The target is a DUF192 domain-containing protein from Archaea.

Target sequence: MILNKTKNIVITAEMRVCRSIPSKLRGLMFSRKITDTGLVFVFDKAERRGLHMLFVFFPIDLVFLDNRKRIIEIKEHFLPFTVYYPREKAKYVLELPDGAVKRSGTEIGDFIMF

Starting minibinder sequence: RFEEALRELRKILAEGGLSERATRRVVEVLERVRRRGEPFTAETVERAAREFAREHGEEGALNMVINALFLFLDILEALQ

Co-folded model of the target and the binder:
């Protein structure tokens, strides 16, 4: 699961960890809409990485984490066929069901456990 | 690394049903960045895409092209 540790609330019951090269490249491309599953992208180091929604046909929420799994940036309602270039260097990126951030009361500064 | 990443990009774009014309546009933007000797970054690829769209009057395809260019950046990182 993906838990907001600070607020003690489950954000998603299910998760998929993307550590391998194929899993990171595929992400949510050609997938069905996620509803209670979040993707956790794990990188070797914190960097500013652009994100795309090519062949992802539903909106999602993005949460960016530092190496301590603290939320440093949030992009709600990330739309198909758009790109997002974050302001902060992230060690982890969460791709969550659309609206999950709002429903959980998740905020910048909160800590995530996964 | 460029040629290998480009081959992989073409496979994914074909899987998604992108037309040959749209694919050629993406490739042309990438070749522009490469020939300029610029690093492949979100900034350089997006700038090149916008320039190309303005020159050819093709602003309507810009979002698709930029998305494909960001995918190319992911492929490049994966090959390092």
């Amino acid at each position: 699961m993906i838990l907001n540790k600070t607020k003690n609330i489950v954000i998603t019951a299910e998760m998929r960890v993307c550590r391998s090269i194929p899993s990171k490249l595929r992400g949510l491309m050609f997938s069905r809409k996620i509803t209670d599953t979040g993707l956790v992208f794990v990188f070797d180091k914190a960097e500013r990485r652009g994100l795309h929604m090519l062949f992802v046909f539903f909106p999602i929420d993005l949460v960016f984490l530092d190496n301590r799994k603290r939320i440093i940036e949030i992009k709600e309602h990330f739309l198909p066929f758009t790109v997002y270039y974050p302001r902060e260097k992230a060690k982890y990126v969460l791709e969550l069901p659309d609206g999950a951030v709002k429903r959980s009361g998740t905020e910048i500064g909160d800590f995530i456990m996964f | 690394r460029f040629e290998e990443a480009l081959r992989e990009l073409r496979k994914i774009l074909a899987e998604g049903g992108l037309s040959e014309r749209a694919t050629r546009r993406v490739v042309e933007v990438l070749e522009r960045v490469r020939r300029r000797g610029e690093p492949f970054t979100a900034e350089t690829v997006e700038r090149a895409a916008r320039e190309f769209a303005r020159e050819h009057g093709e602003e309507g395809a810009l979002n698709m092209v930029i998305n494909a260019l960001f995918l190319f950046l992911d492929i490049l990182e994966a090959l390092q």

All structures and binding changes here are computational predictions, not experimental observations.

What happens when the binder takes the substitutions G16I and F70I? Gly16, in helix 1, only grazes the target's Phe30 and Phe55, while Phe70, in helix 4, rests against the target's Gly50, Leu51, His52 and Val83. Predicted binding is far weaker, so the starting design remains the baseline. No reliable bound structure emerges. Isoleucine may crowd the space around position 16, or be a poor replacement for a flat ring at 70.

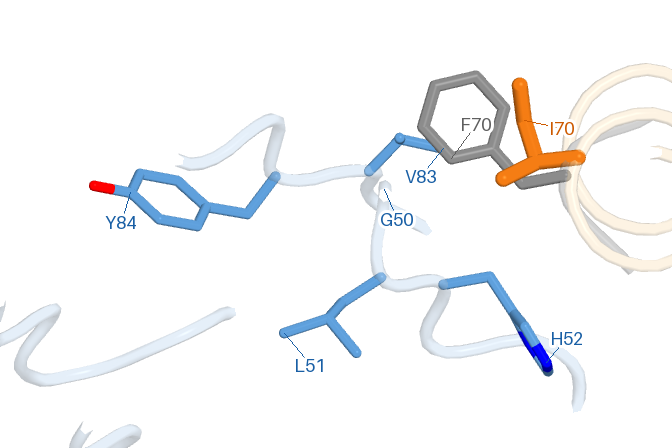
F70I near target Gly50, Leu51, His52 and Val83, with the old side chain gray, the new one orange and target residues blue. Dashes in these pictures mark polar contacts in a single prediction; a bond that most other predictions lack is treated as absent in the text.

How about E15R with L71A? The binder's Glu15 forms a salt bridge with target Arg26 and touches Phe30, and its Leu71 meets target His52. This design underperforms in silico. Arg15 and Ala71 keep the ring contacts, and binder Asp74 gains a hydrogen bond to His52, but the salt bridge disappears, which may be the greater cost in this setting.

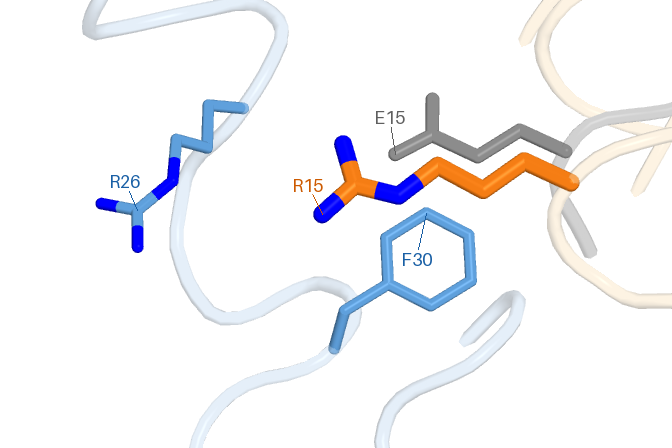
E15R beside target Arg26 and Phe30.

What do N67Q and A78V do to helix 4? Asn67 nestles against target His52, Leu54 and Phe81 and hydrogen-bonds to the backbone of Met53, Leu54 and Phe81. Ala78 touches target Ile21. The pair is predicted to be strongly deleterious. Gln67 reaches further, to target Thr82 and Val83, but keeps only the backbone bond to Leu54. Val78 adds target Leu25, and binder Asp74 again bonds to His52. The longer amide may fit poorly despite touching more.

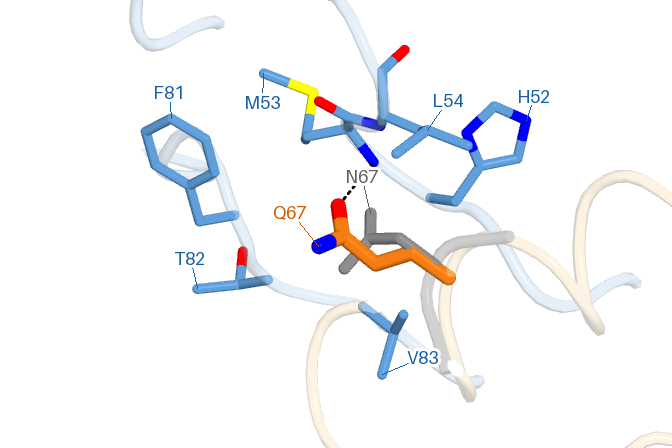
N67Q among target His52, Met53, Leu54 and Phe81.

Does the interface suit the tryptophans of E15W and A42W? Glu15 pairs with target Arg26 and lies against Phe30, while Ala42, in helix 3, contacts target Tyr85. The substitutions are predicted to weaken binding. Trp42 spreads onto target Arg49 and Gly50, but Trp15 retains only Phe30, and binder Ile12 loses target Met29. The added bulk apparently fails to repay those losses.

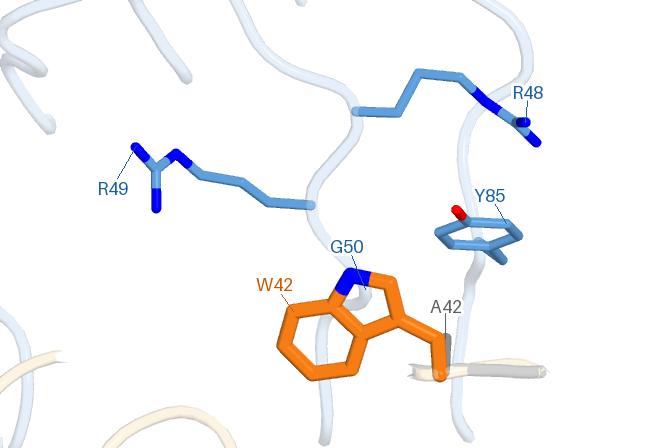
A42W near target Arg49, Gly50 and Tyr85.

What about the similar shapes of N67D and I75V? Asn67 bonds to the target backbone, whereas Ile75 just brushes target Leu25. Predicted binding is weaker. Val75 remains marginal, and Asp67 keeps its neighbors but bonds only to the backbone of Met53. Aspartate lacks asparagine's side-chain hydrogen-bond donor, and its charge may be unwelcome beside the target's nonpolar Leu54 and Phe81.

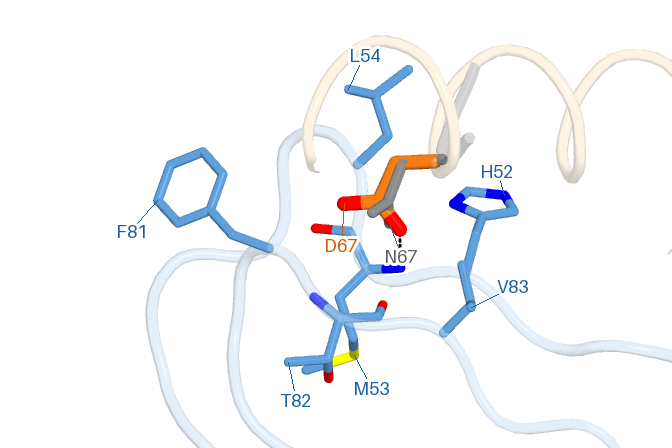
N67D beside target His52, Met53, Leu54 and Phe81.

How does E15W fare alongside F70H? Glu15 supplies the salt bridge to target Arg26, and Phe70 covers the target patch around His52 and Val83. The design underperforms badly in silico and cannot be placed on the target with confidence. Because E15W did less harm with a different partner, the smaller, more polar ring at 70 is a plausible suspect.

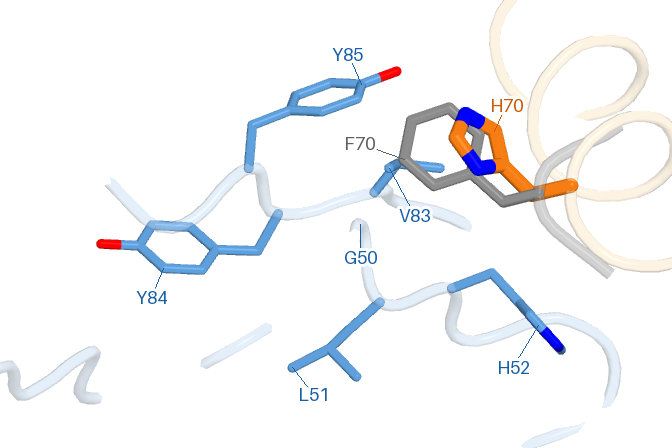
F70H near target Gly50, His52 and Val83.

What follows from L71P and D74Y? Leu71 leans on target His52, and Asp74 skims target Leu25, Gly50 and His52. Together they are predicted to weaken binding sharply, leaving no dependable structure to inspect. Proline may disrupt helix 4, since it cannot donate a backbone hydrogen bond, and tyrosine may be too large for position 74.

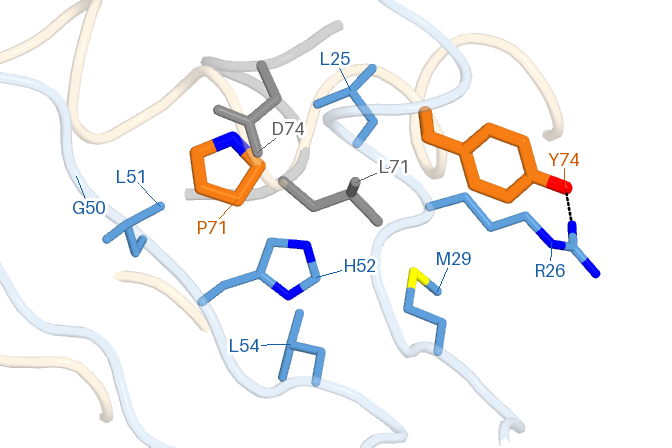
L71P and D74Y with target Leu25, Met29, His52 and Leu54.

What if N67T accompanies L76Y? Asn67 holds the backbone of target Met53, Leu54 and Phe81, while Leu76 has no lasting contact with the target. This design outperforms the start in silico and becomes the baseline, carrying both substitutions forward. Thr67 gives up the backbone bonds and sits against target Leu54, Phe81, Thr82 and Val83. Binder Leu71 now also reaches target Met29 and Leu54, although binder Glu77 loses its salt bridge to target Arg49. Compact, uncharged threonine may let the helix settle more snugly. Tyr76 makes no steady contact, but an indirect contribution remains possible.

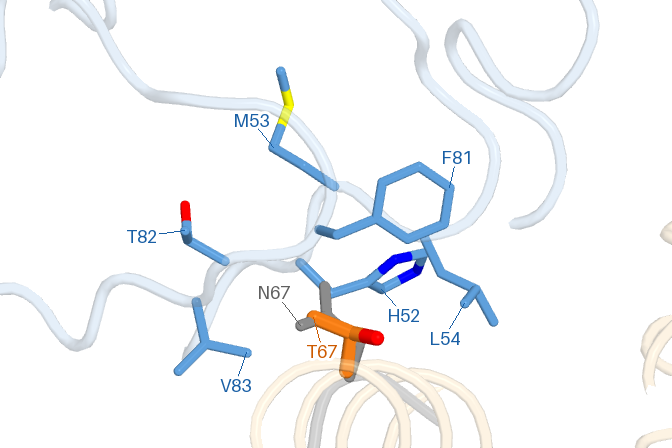
N67T among target Leu54, Phe81, Thr82 and Val83.

How does this baseline respond to L13S and F70V? Leu13, in helix 1, touches target Phe55, and Phe70 covers target Gly50, His52 and Val83. Predicted binding is much weaker. Ser13 hardly reaches Phe55, Val70 loses Gly50, and binder Ile66 comes away from Val83. New hydrogen bonds appear elsewhere, but they probably cannot replace the lost hydrophobic packing.

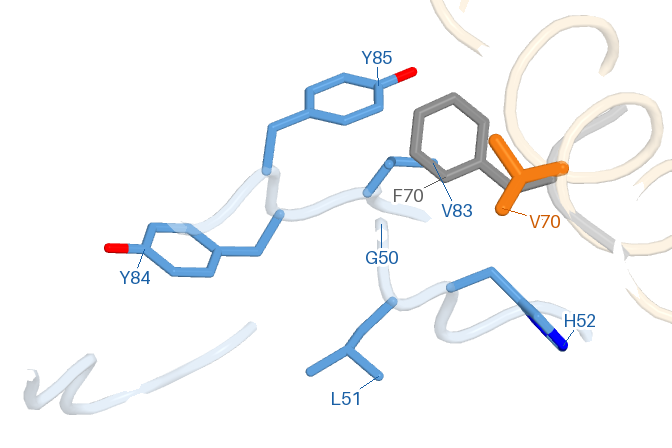
F70V near target Gly50, His52 and Val83.

What is the effect of E15L with A68E? Glu15 still engages target Arg26 and Phe30, and Ala68 lightly touches target Leu54. The combination is predicted to be deleterious. Leu15 keeps Phe30 without the salt bridge, while Glu68 presses against Leu54. Either the missing charge pair or a carboxylate beside a nonpolar side chain could be responsible.

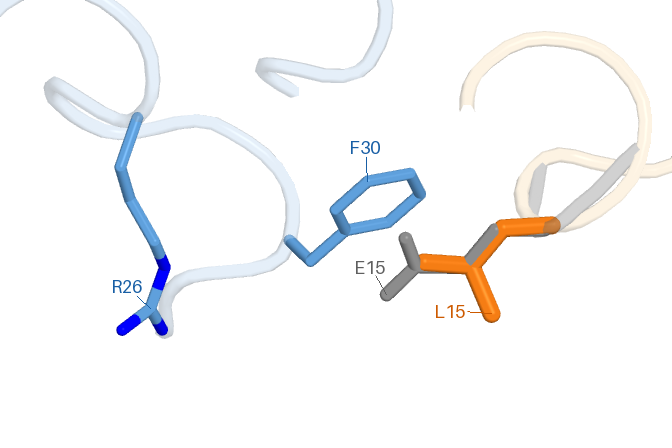
E15L beside target Arg26 and Phe30.

Where do A42D and D74T lead? Ala42 sits against target Tyr85, and Asp74 is at the fringe of target Leu25, Gly50 and His52. The design underperforms by a wide margin in silico. Asp42 keeps Tyr85 and Thr74 makes firmer contact with Leu25, so the contacts do not readily explain the drop.

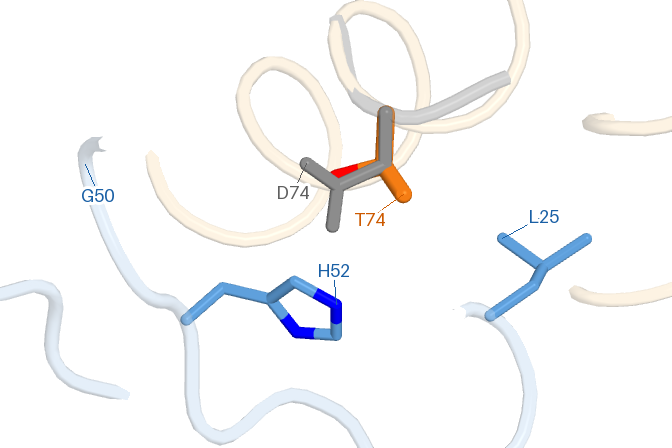
D74T near target Leu25, Gly50 and His52.

What do E15R and L71A do on the current baseline? Glu15 has its salt bridge to target Arg26 and its contact with Phe30, and Leu71 now spans target Met29, His52 and Leu54. Here the pair is predicted to strengthen binding, and both substitutions join the baseline. Arg15 stays on Phe30 despite the like charge of nearby Arg26, and Ala71 touches only His52. Binder Thr67 trades target Thr82 for Met53 and bonds to the Phe81 backbone, while binder Asp74 bonds to His52.

The same pair was deleterious in the starting design, where the Asp74 bond also formed, so that bond alone cannot explain the gain. The backgrounds differ only by N67T and L76Y. Perhaps small side chains at 67 and 71, a helical turn apart, work together to seat helix 4.

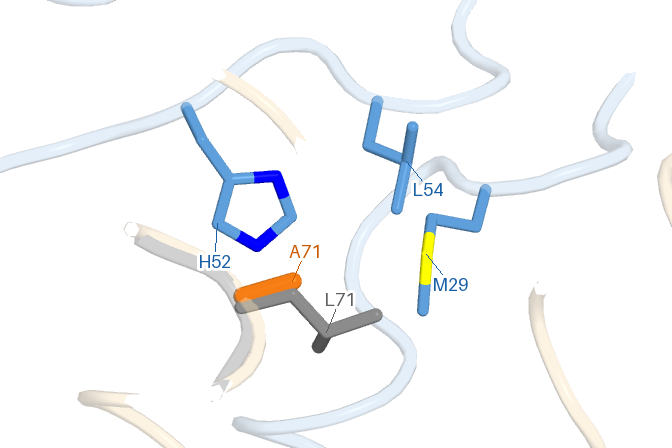
L71A with target Met29, His52 and Leu54.

How do R15Y and I66R compare? Arg15 lies on target Phe30 near Arg26, and Ile66 contacts target Val83. Predicted binding is weaker than the baseline's. Tyr15 keeps Phe30 and removes the like-charge pairing, but Arg66 scarcely meets Val83. Losing that nonpolar contact is a plausible cause.

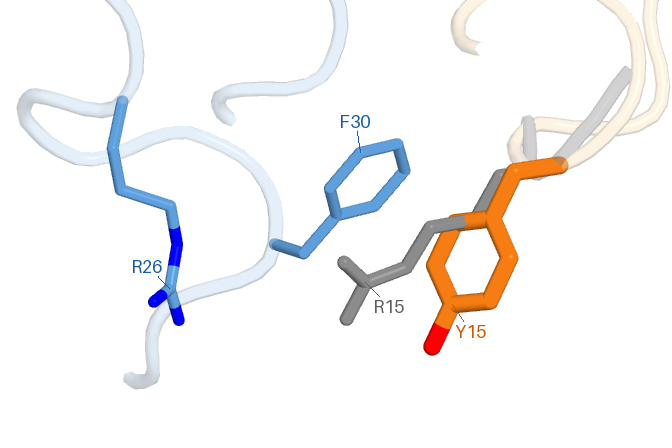
R15Y beside target Arg26 and Phe30.

Do L18M and A61T matter? Leu18 and Ala61 both lie in binder loops, with no persistent target contact. The pair is predicted to be about neutral, and the baseline is unchanged. Neither new residue engages the target steadily, which probably explains why little happens.

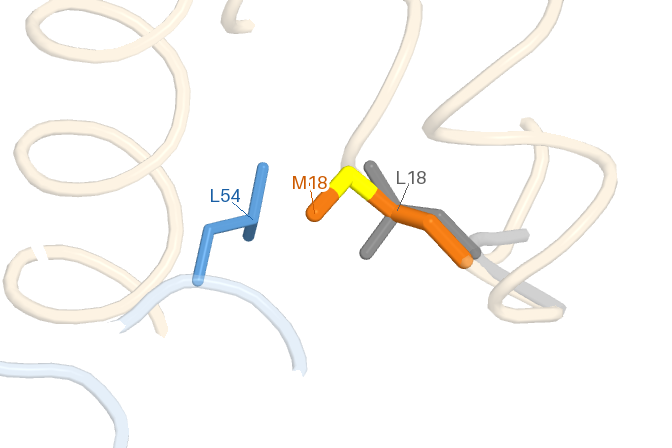
L18M shown with target Leu54.

What comes of G16L and N63R? Gly16 only skirts target Phe30 and Phe55, and Asn63, in helix 4, grazes target Phe81. The substitutions are predicted to weaken binding greatly, and no convincing complex results. As with G16I, a large side chain may not fit where glycine sat, though arginine at 63 could also contribute.

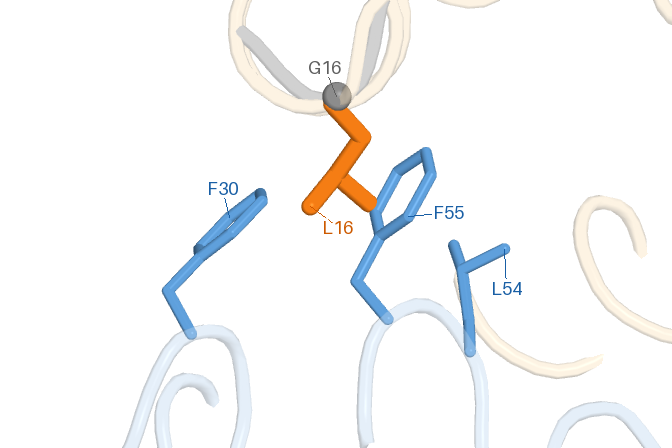
G16L laid onto the earlier design's pose, near target Phe30, Leu54 and Phe55.

How does the binder take A68S with D74M? Ala68 sits at the edge of target Leu54, and Asp74 hydrogen-bonds to target His52. Predicted binding is far weaker, and the bound arrangement is uncertain. Methionine cannot reproduce the carboxylate's hydrogen bond, and serine is less favorable in a helix than alanine, so both may play a part.

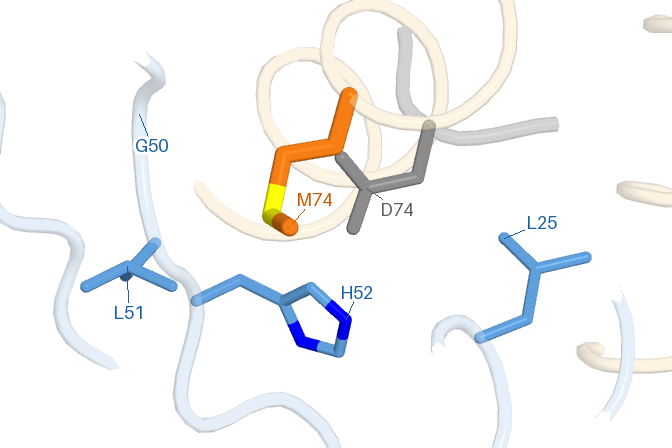
D74M near target Leu25, Gly50 and His52.

What about N63K with T67Q? Asn63 brushes target Phe81, while Thr67 fits against target Met53, Leu54 and Phe81 and bonds to the Phe81 backbone. This design is predicted to be highly deleterious. It yields no trustworthy contacts, but glutamine at 67 has accompanied a large drop before, suggesting that it is too long for the site.

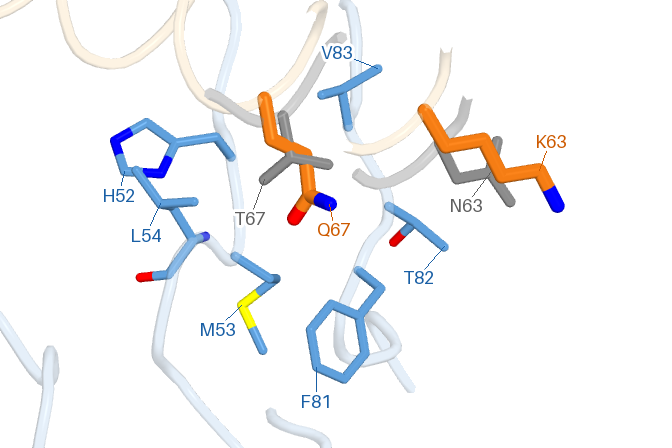
T67Q and N63K with target Met53, Leu54, Phe81 and Val83.

What happens with T67W and D74I? Thr67 and Asp74 tie helix 4 to the target's Phe81 backbone and His52, respectively. The design underperforms severely in silico, with no credible placement on the target. Tryptophan probably overfills the space at 67, and isoleucine's side chain cannot form a hydrogen bond.

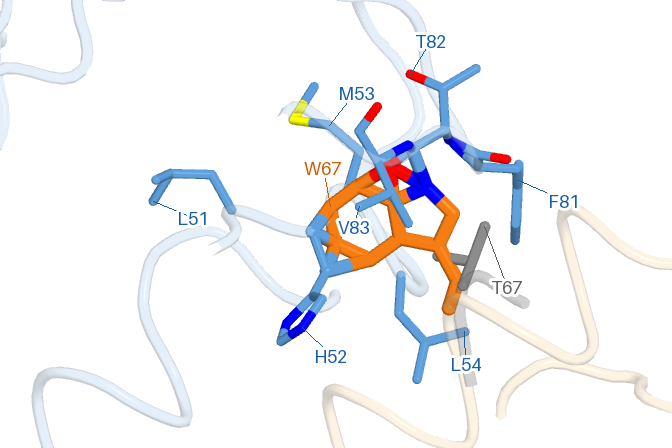
T67W among target His52, Met53, Leu54 and Phe81.

The best design overall carries E15R, N67T, L71A and L76Y. Its predicted binding is far stronger than the starting design's, and its interface is modelled with confidence.

Final sequence: RFEEALRELRKILARGGLSERATRRVVEVLERVRRRGEPFTAETVERAAREFAREHGEEGALNMVITALFAFLDIYEALQ

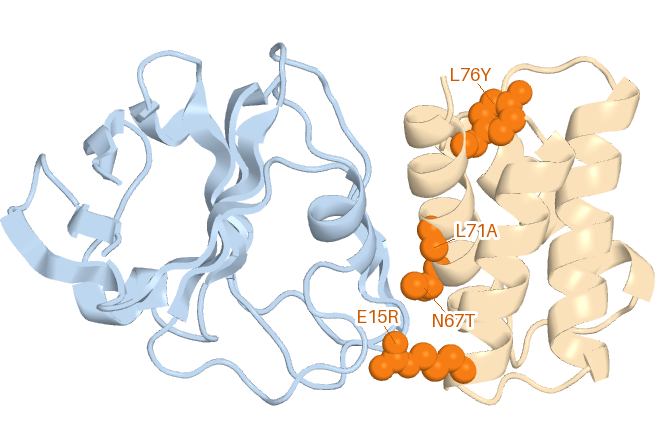
The final complex, with the target pale blue, the binder pale orange and side chains that differ from the start as orange spheres.

The predictions favor a binder that lays helix 4 along the target strands bearing His52 and Phe81. They prefer a compact, uncharged threonine at binder position 67, a phenylalanine at 70 over target Gly50, His52 and Val83, and an aspartate at 74 to bond with His52. Alanine at 71 and arginine at 15 are favored as a pair, but only with Thr67 and Tyr76 present. Nonpolar contacts complete the modelled interface: binder Met64, Ile66 and Ala78 meet target Phe81, Val83 and Leu25, binder Ile12 and Leu13 cover target Phe55, and binder Ala42 touches target Tyr85.

The predictions disfavor bulk at binder position 16, long positive side chains at 63, long or charged ones at 67, proline at 71, polar replacements at 13 and 66, and the loss of Phe70 or Asp74. Because every substitution came with a partner, each of these preferences is an inference, and it may shift as the surrounding residues change.